# Nanobody design against ribosomal protein uL15

The target, large ribosomal subunit protein uL15 from Opisthokonta: MRNFHVRKSHYWCPTINVEKIWSLIPEHVQRQYSTTKSKAPVIDVVQSGYHKVLGKGKLPKQPVIVKAKFFSKRAEEKIKKVGGACLLVA

The starting nanobody, numbered sequentially along the chain: QVQLQESGGGLVQAGGSLRLSCAASGSSLSDDIHGWYRQAPGKQREFVAISDGKNASYAGSVKGRFTISRDNAKNTVYLQMNSLEPEDTAVYYCNVIENYEMYWGQGTQVTVSA

Folding the sequences together gives this model.
Amino acid sequence: MRNFHVRKSHYWCPTINVEKIWSLIPEHVQRQYSTTKSKAPVIDVVQSGYHKVLGKGKLPKQPVIVKAKFFSKRAEEKIKKVGGACLLVA
Amino acid sequence: QVQLQESGGGLVQAGGSLRLSCAASGSSLSDDIHGWYRQAPGKQREFVAISDGKNASYAGSVKGRFTISRDNAKNTVYLQMNSLEPEDTAVYYCNVIENYEMYWGQGTQVTVSA
């Protein structure tokens, strides 16, 4: 008996830290972006099951556009510092 | 191959308004992320505004004064800039993200005099 709504916290988390947001896209795509600043992925963490983006850890010095329902102040600062942007979605 | 052309920049007195336009060709804007960045002399390019057509987010320094919008029929993105301050002086660049590619215009100069 599996129910998606009862899978919680220790295996699946609605929050994600900035250090992990790049893990939401395929590795070969990640390598492609590490070699050029003219590209920036759009990472919609809501599509990956997360609501909030928090600020733990470091981001690569590579632009990234992040869509989420919430950004902590630290997360927002780190995303903007690498040339990206934070887009709040409903 | 998206090509972007900004226009509408110029010299304006503090407290004035300008509307920047960004005409896109080579692709439709209807499904893309679009935004505005600016770069003052001697500074790094900084975020101003971003939108996916349903949602918009702004840099704190411009929130309440600037509005991003688009007209899909004209394939054009706008930045309405009100209550301009000398600190808003910069070259303004529009950008579009399509299929993970960032496309940039050449920029338009905005100068706000005291």

All structures and binding effects described here came from computational prediction, with no laboratory test behind them.

At the start, the binder's CDR2 lay along the target's C86–V89 segment and reached I65 and K67. CDR3 ran beside the target's S38–P41 loop and Y33, while framework residue F47 rested on target K80 and A85. Each step modified the working design, the best so far, and was compared with it.

## CDR1 and CDR2

The predicted effect of I33W/A59Q was to reduce binding sharply. Binder I33 had packed on target V42, while A59 only grazed target K80. The variant had no reliable pose; tryptophan may have been too bulky, but neither change was tested alone.

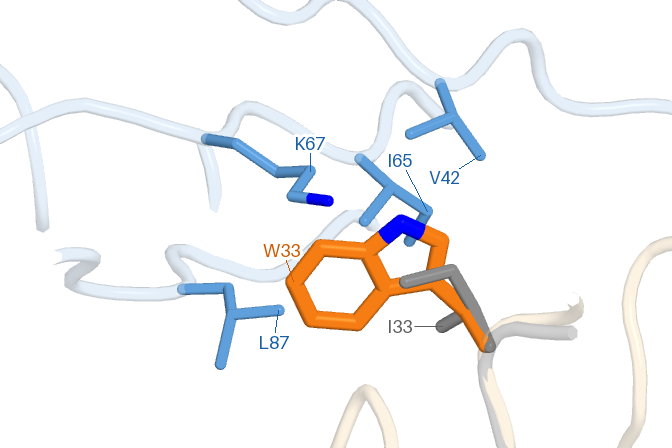
I33W laid onto the earlier pose near target V42, I65, K67 and L87, with the old side chain gray, the new one orange and target residues blue. Dashes in these pictures mark polar contacts in a single prediction; the discussion ignores those that don't recur across predictions.

With N55K/A56S, the target was expected to be held far more weakly. Binder N55 had lain against target L87 and V89, with A56 just reaching L87. No dependable complex emerged, perhaps because added charge and polarity suited this hydrophobic patch poorly.

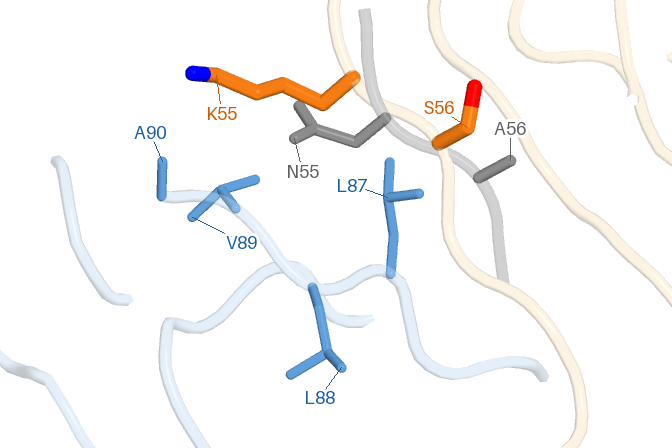
N55K/A56S beside target L87, L88, V89 and A90.

Carrying I33T/N55W/A59F, the nanobody was predicted to be a much weaker binder. Threonine offered target V42 less nonpolar surface, and large rings replaced small side chains near target L87, V89 and K80. Without a credible pose, their effects could not be separated.

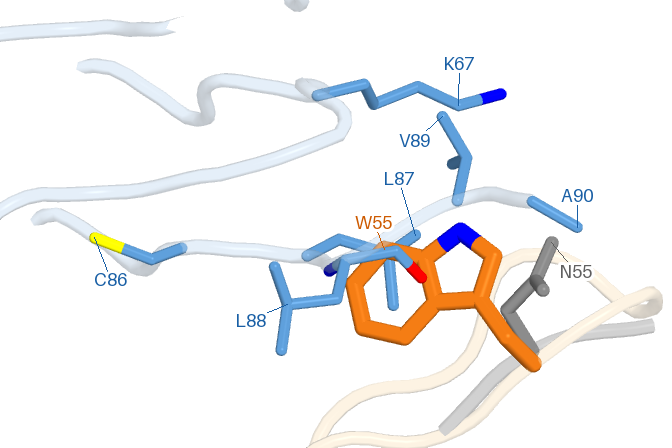
N55W laid onto the earlier pose near target K67 and C86–A90.

The N55Y/S57G variant showed far weaker predicted binding. Binder S57 had hydrogen-bonded to the backbone of target C86 and L88 and packed on L87. Glycine removed that side chain just as position 55 grew, and the placement became uncertain.

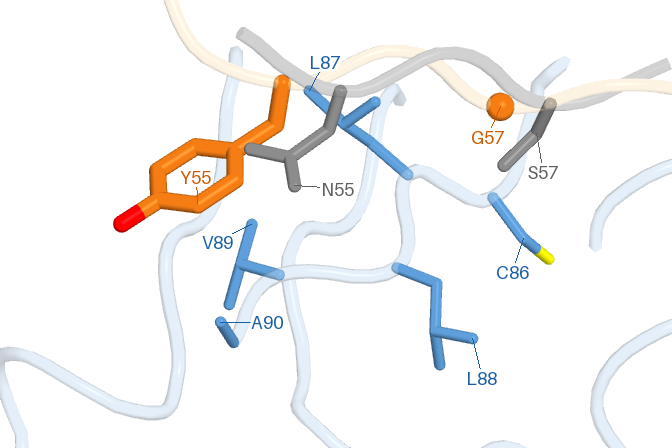
N55Y/S57G along target C86–A90.

## CDR2 and the CDR3 loop

S51T/S57G/Y100S greatly reduced computed binding. Binder S51 had only brushed target L87, but Y100 had packed on target Y33 and P41 and paired backbones with A40. Trimming side chains in both loops may have cost too much, as no convincing pose remained.

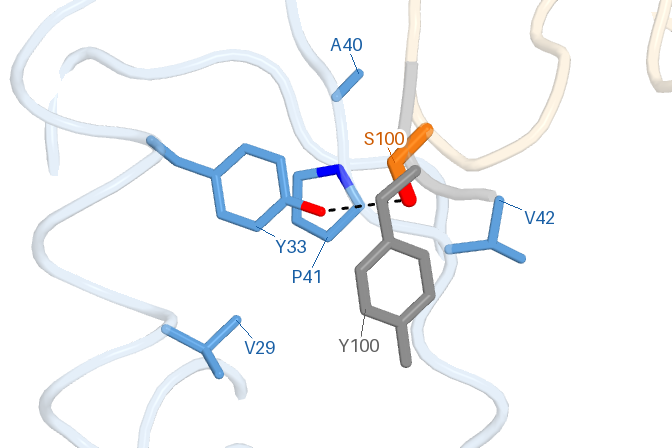
Y100S near target V29, Y33, A40, P41 and V42.

Had D52A/Y100I been adopted, the predicted hold on the target would have been much looser. Alanine could not keep binder D52's salt bridge to target K67, and isoleucine replaced the ring against target Y33. Either could explain the failure to dock reliably.

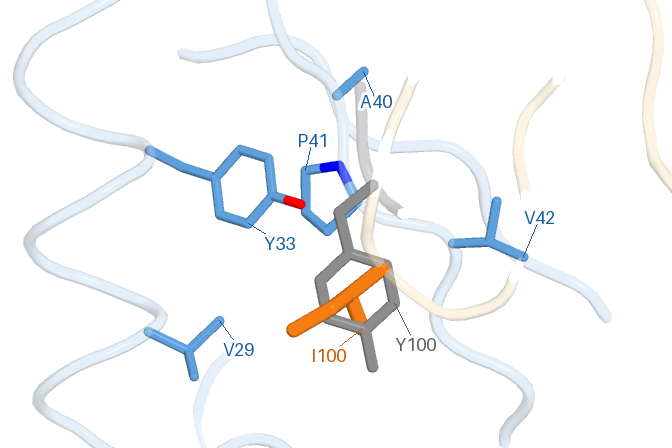
Y100I near target Y33, A40, P41 and V42.

With N55V/E101Q, the design was modelled as a far weaker binder. Valine brought a branched side chain to target L87 and V89, while glutamine removed the charge that paired binder E101 with target K39. The pose was too uncertain to show which mattered.

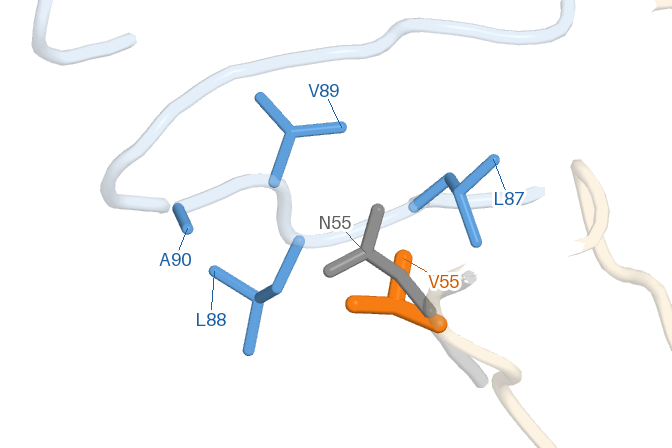
N55V beside target L87–A90.

The D52N/S57A/A59K variant was expected to bind far more weakly. It removed the charge facing target K67 and the hydroxyl facing the target backbone, and put a lysine near target K80. Poorer electrostatics was a plausible cause, though no trustworthy pose was available to check.

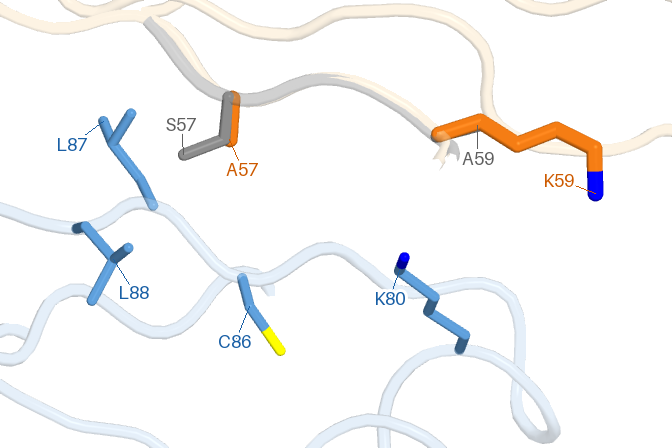
S57A/A59K laid onto the earlier pose near target K80 and C86–L88.

The computed effect of N55Y/Y100N was to improve binding, and this became the working design. Binder Y55 left target L87 for V89 and A90. N100 kept tyrosine's contacts with target Y33, P41 and A40 and added a hydrogen bond to the V42 backbone. That bond may have helped, but the gain belonged to the pair.

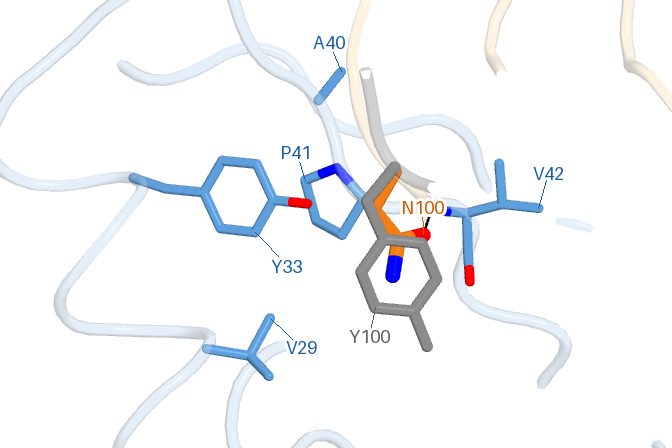
Y100N near target Y33, A40, P41 and V42.

With E101W, the target was predicted to be held more tightly, and the change was kept. By then binder E101 only packed on target K39, without its original salt bridge. Tryptophan covered both S38 and K39, and the broader surface apparently outweighed binder N100's lost packing on target P41.

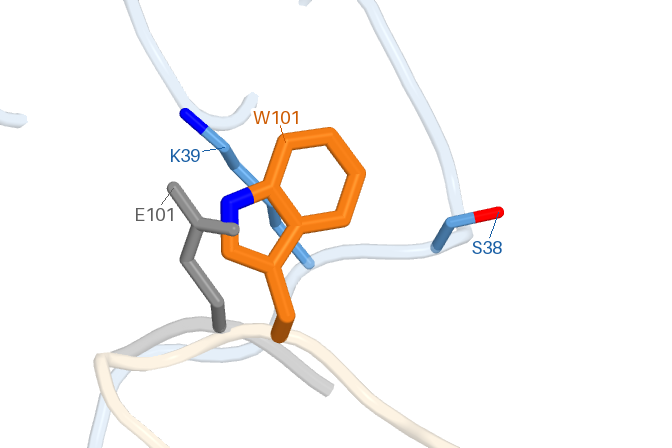
E101W against target S38 and K39.

## The target's L87 strand and I65

Carrying Y55N/S57P, the nanobody was computed to be a much weaker binder, with no settled pose. Binder Y55 had covered target V89 and A90, and S57 had bonded to the target's L88 backbone. Proline donates no hydrogen bond and restricts the chain, which may have distorted CDR2.

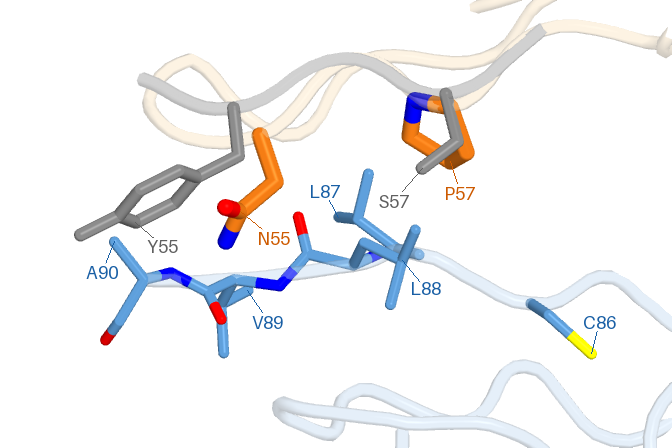
Y55N/S57P laid onto the earlier pose along target C86–A90.

The A56L variant showed far weaker predicted binding. Binder A56 had grazed target L87, and leucine did little more, brushing L87 and L88. These contacts did not explain so large a drop.

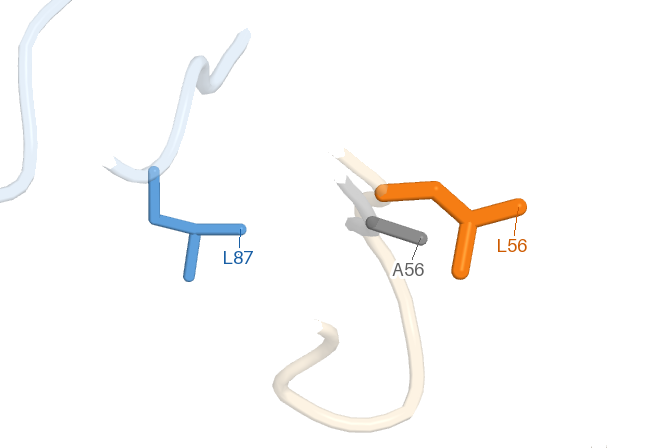
A56L beside target L87.

I50T/I97V cut expected binding severely. Binder I50 had packed on target I65, A85 and L87, and I97 also on I65. Shortening both, and making one polar, probably weakened this hydrophobic cluster; the model found no firm placement.

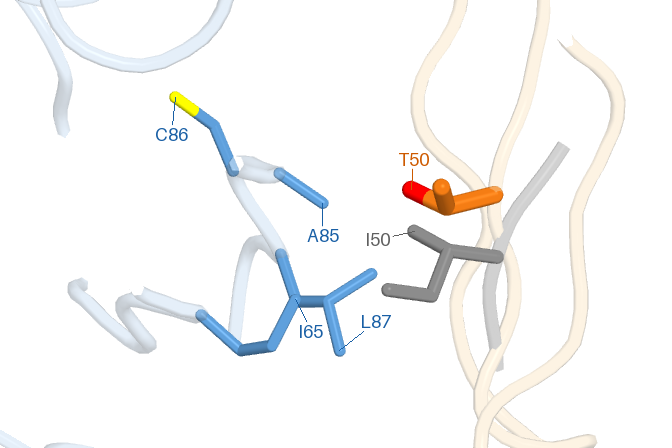
I50T near target I65, A85, C86 and L87.

With Y55N/A56L/I97L, the predicted hold tightened, and all three changes were carried forward. Binder N55 returned to target L87 and V89, while L56 only brushed L87. L97 traded packing on target I65 for light contact with A40, V42 and I65. In the framework, E46 gained a salt bridge to target K80 and F47 reached target C86, although CDR3's M102 lost target K39. The binder seemed to have reseated itself, in a setting that tolerated L56.

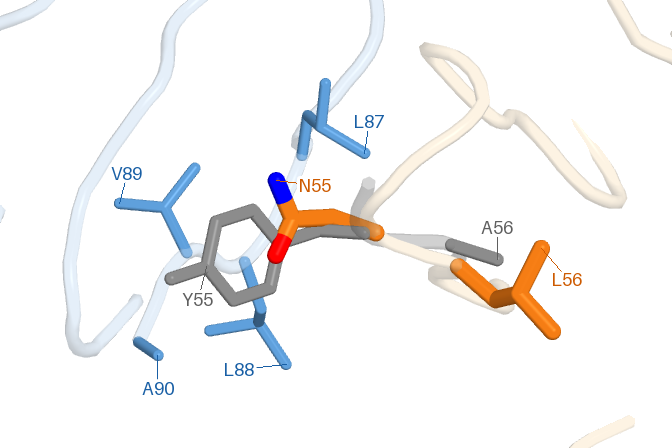
Y55N/A56L beside target L87–A90.

Carrying S57Y, the design was predicted to be a far weaker binder. The ring packed on target L87, L88 and V89 but lost serine's hydrogen bond to L88. Binder Q44 gained target K81 and F47 gained L87, yet F47, I50 and D52 lost their packing on target K80, I65 and L87, respectively. The bulk appeared to displace the binder.

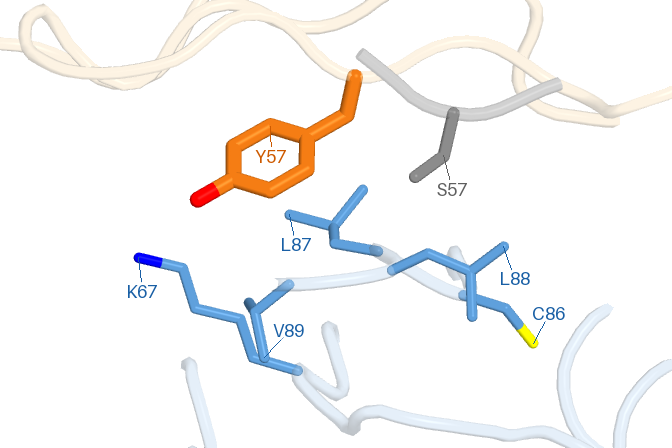
S57Y near target K67 and C86–V89.

## CDR3 and its neighbouring loops

The D52N/L97V/N100D variant was expected to bind much more weakly and gave no credible pose. It neutralised the partner of target K67 and shortened binder residue 97. Binder N100 had been hydrogen-bonding to target Y33 and the A40 backbone, and aspartate lacks its side-chain donor. Any of these could have contributed.

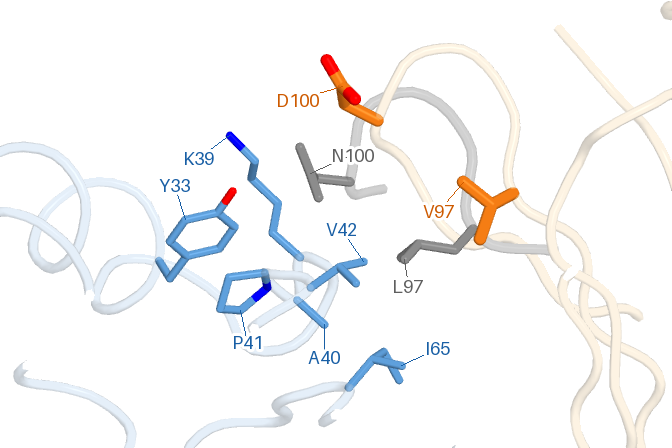
L97V/N100D laid onto the earlier pose near target Y33, K39–V42 and I65.

The modelled effect of L97I was to reduce binding greatly. Isoleucine packed on target I65 again, and binder S57 regained its bond to the target's C86 backbone. However, the binder's E46 salt bridge to target K80 and F47 contact with target C86 disappeared. This single reversal suggested that leucine mattered through how it seated the framework, despite its light direct contacts.

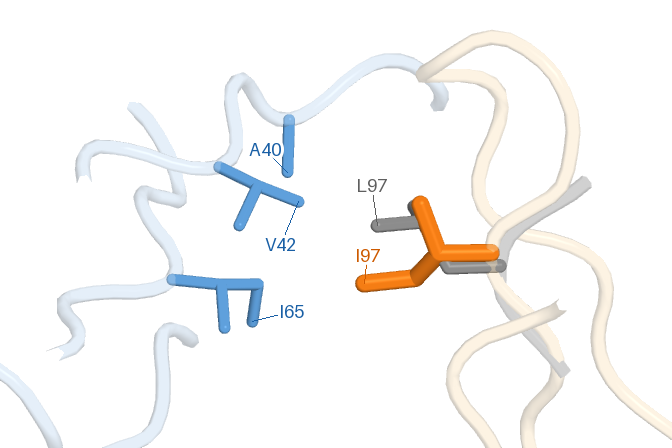
L97I near target A40, V42 and I65.

With D31Y/S57G, the target was predicted to be held more tightly, and both changes were kept. Binder position 31 had no lasting target contact before or after. G57 gave up serine's hydrogen bond and only skimmed target C86–L88, but binder L56 now paired backbones with L88, and I50 gained target A85. Glycine may have let CDR2 settle closer, though it had appeared in weaker variants earlier and was never separated from D31Y here.

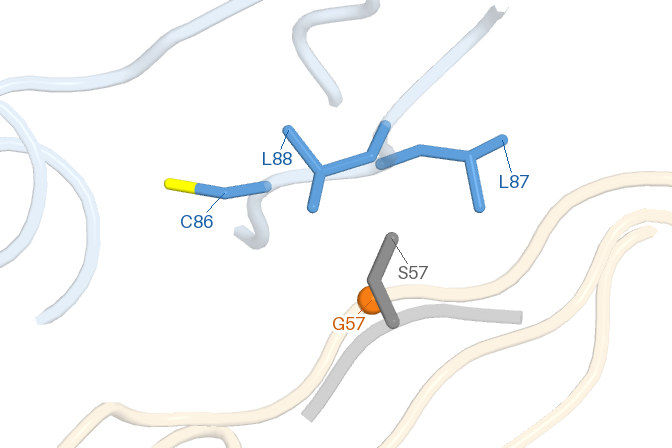
S57G beside target C86, L87 and L88.

Carrying D52Y, the nanobody was computed to be a far weaker binder, without a dependable pose. Binder D52 had formed a salt bridge with target K67 and packed on L87. Tyrosine removed the charge and added bulk, and either may have disrupted the fit.

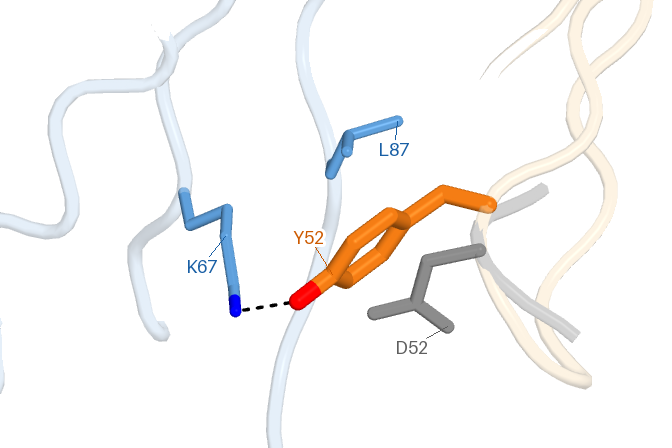
D52Y near target K67 and L87.

## The resulting interface

The best design overall was the D31Y/S57G variant: QVQLQESGGGLVQAGGSLRLSCAASGSSLSYDIHGWYRQAPGKQREFVAISDGKNLGYAGSVKGRFTISRDNAKNTVYLQMNSLEPEDTAVYYCNVLENNWMYWGQGTQVTVSA

It differed from the start by D31Y/A56L/S57G/I97L/Y100N/E101W, with a confidently modelled interface and far stronger predicted binding.

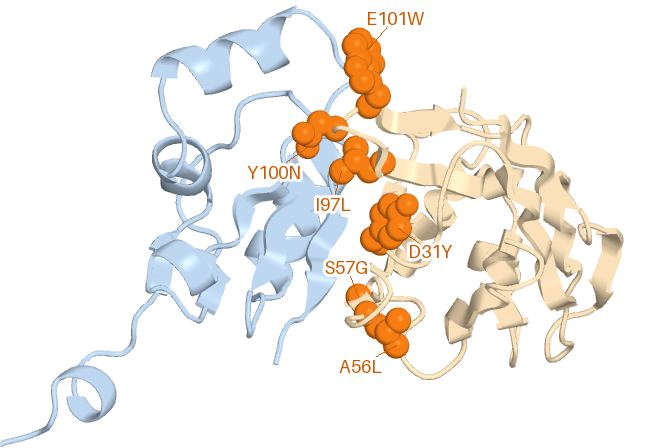
The final complex, with the target pale blue, the binder pale orange and side chains that differ from the start as orange spheres.

The predictions favored nonpolar side chains at the centre: binder I33 on target V42, F47 on K80, A85 and C86, and I50 on I65, A85 and L87. Acids at binder positions 46 and 52 met target K80 and K67, and every variant lacking D52 fared far worse.

Along the target's L87 strand, they favored N55 beside an L56 backbone paired with L88, with a small residue at 57. Glycine there and leucine at 56 appeared in improved designs only in particular combinations.

In CDR3, they favored leucine at 97, a hydrogen-bonding asparagine at 100 facing target Y33 and A40, and a broad aromatic at 101 over target T36, S38 and K39, with binder M102 pairing backbones with S38. They argued against bulk at 57, isoleucine at 97 in this setting, and extra local packing gained at the expense of the framework's contacts with target K80.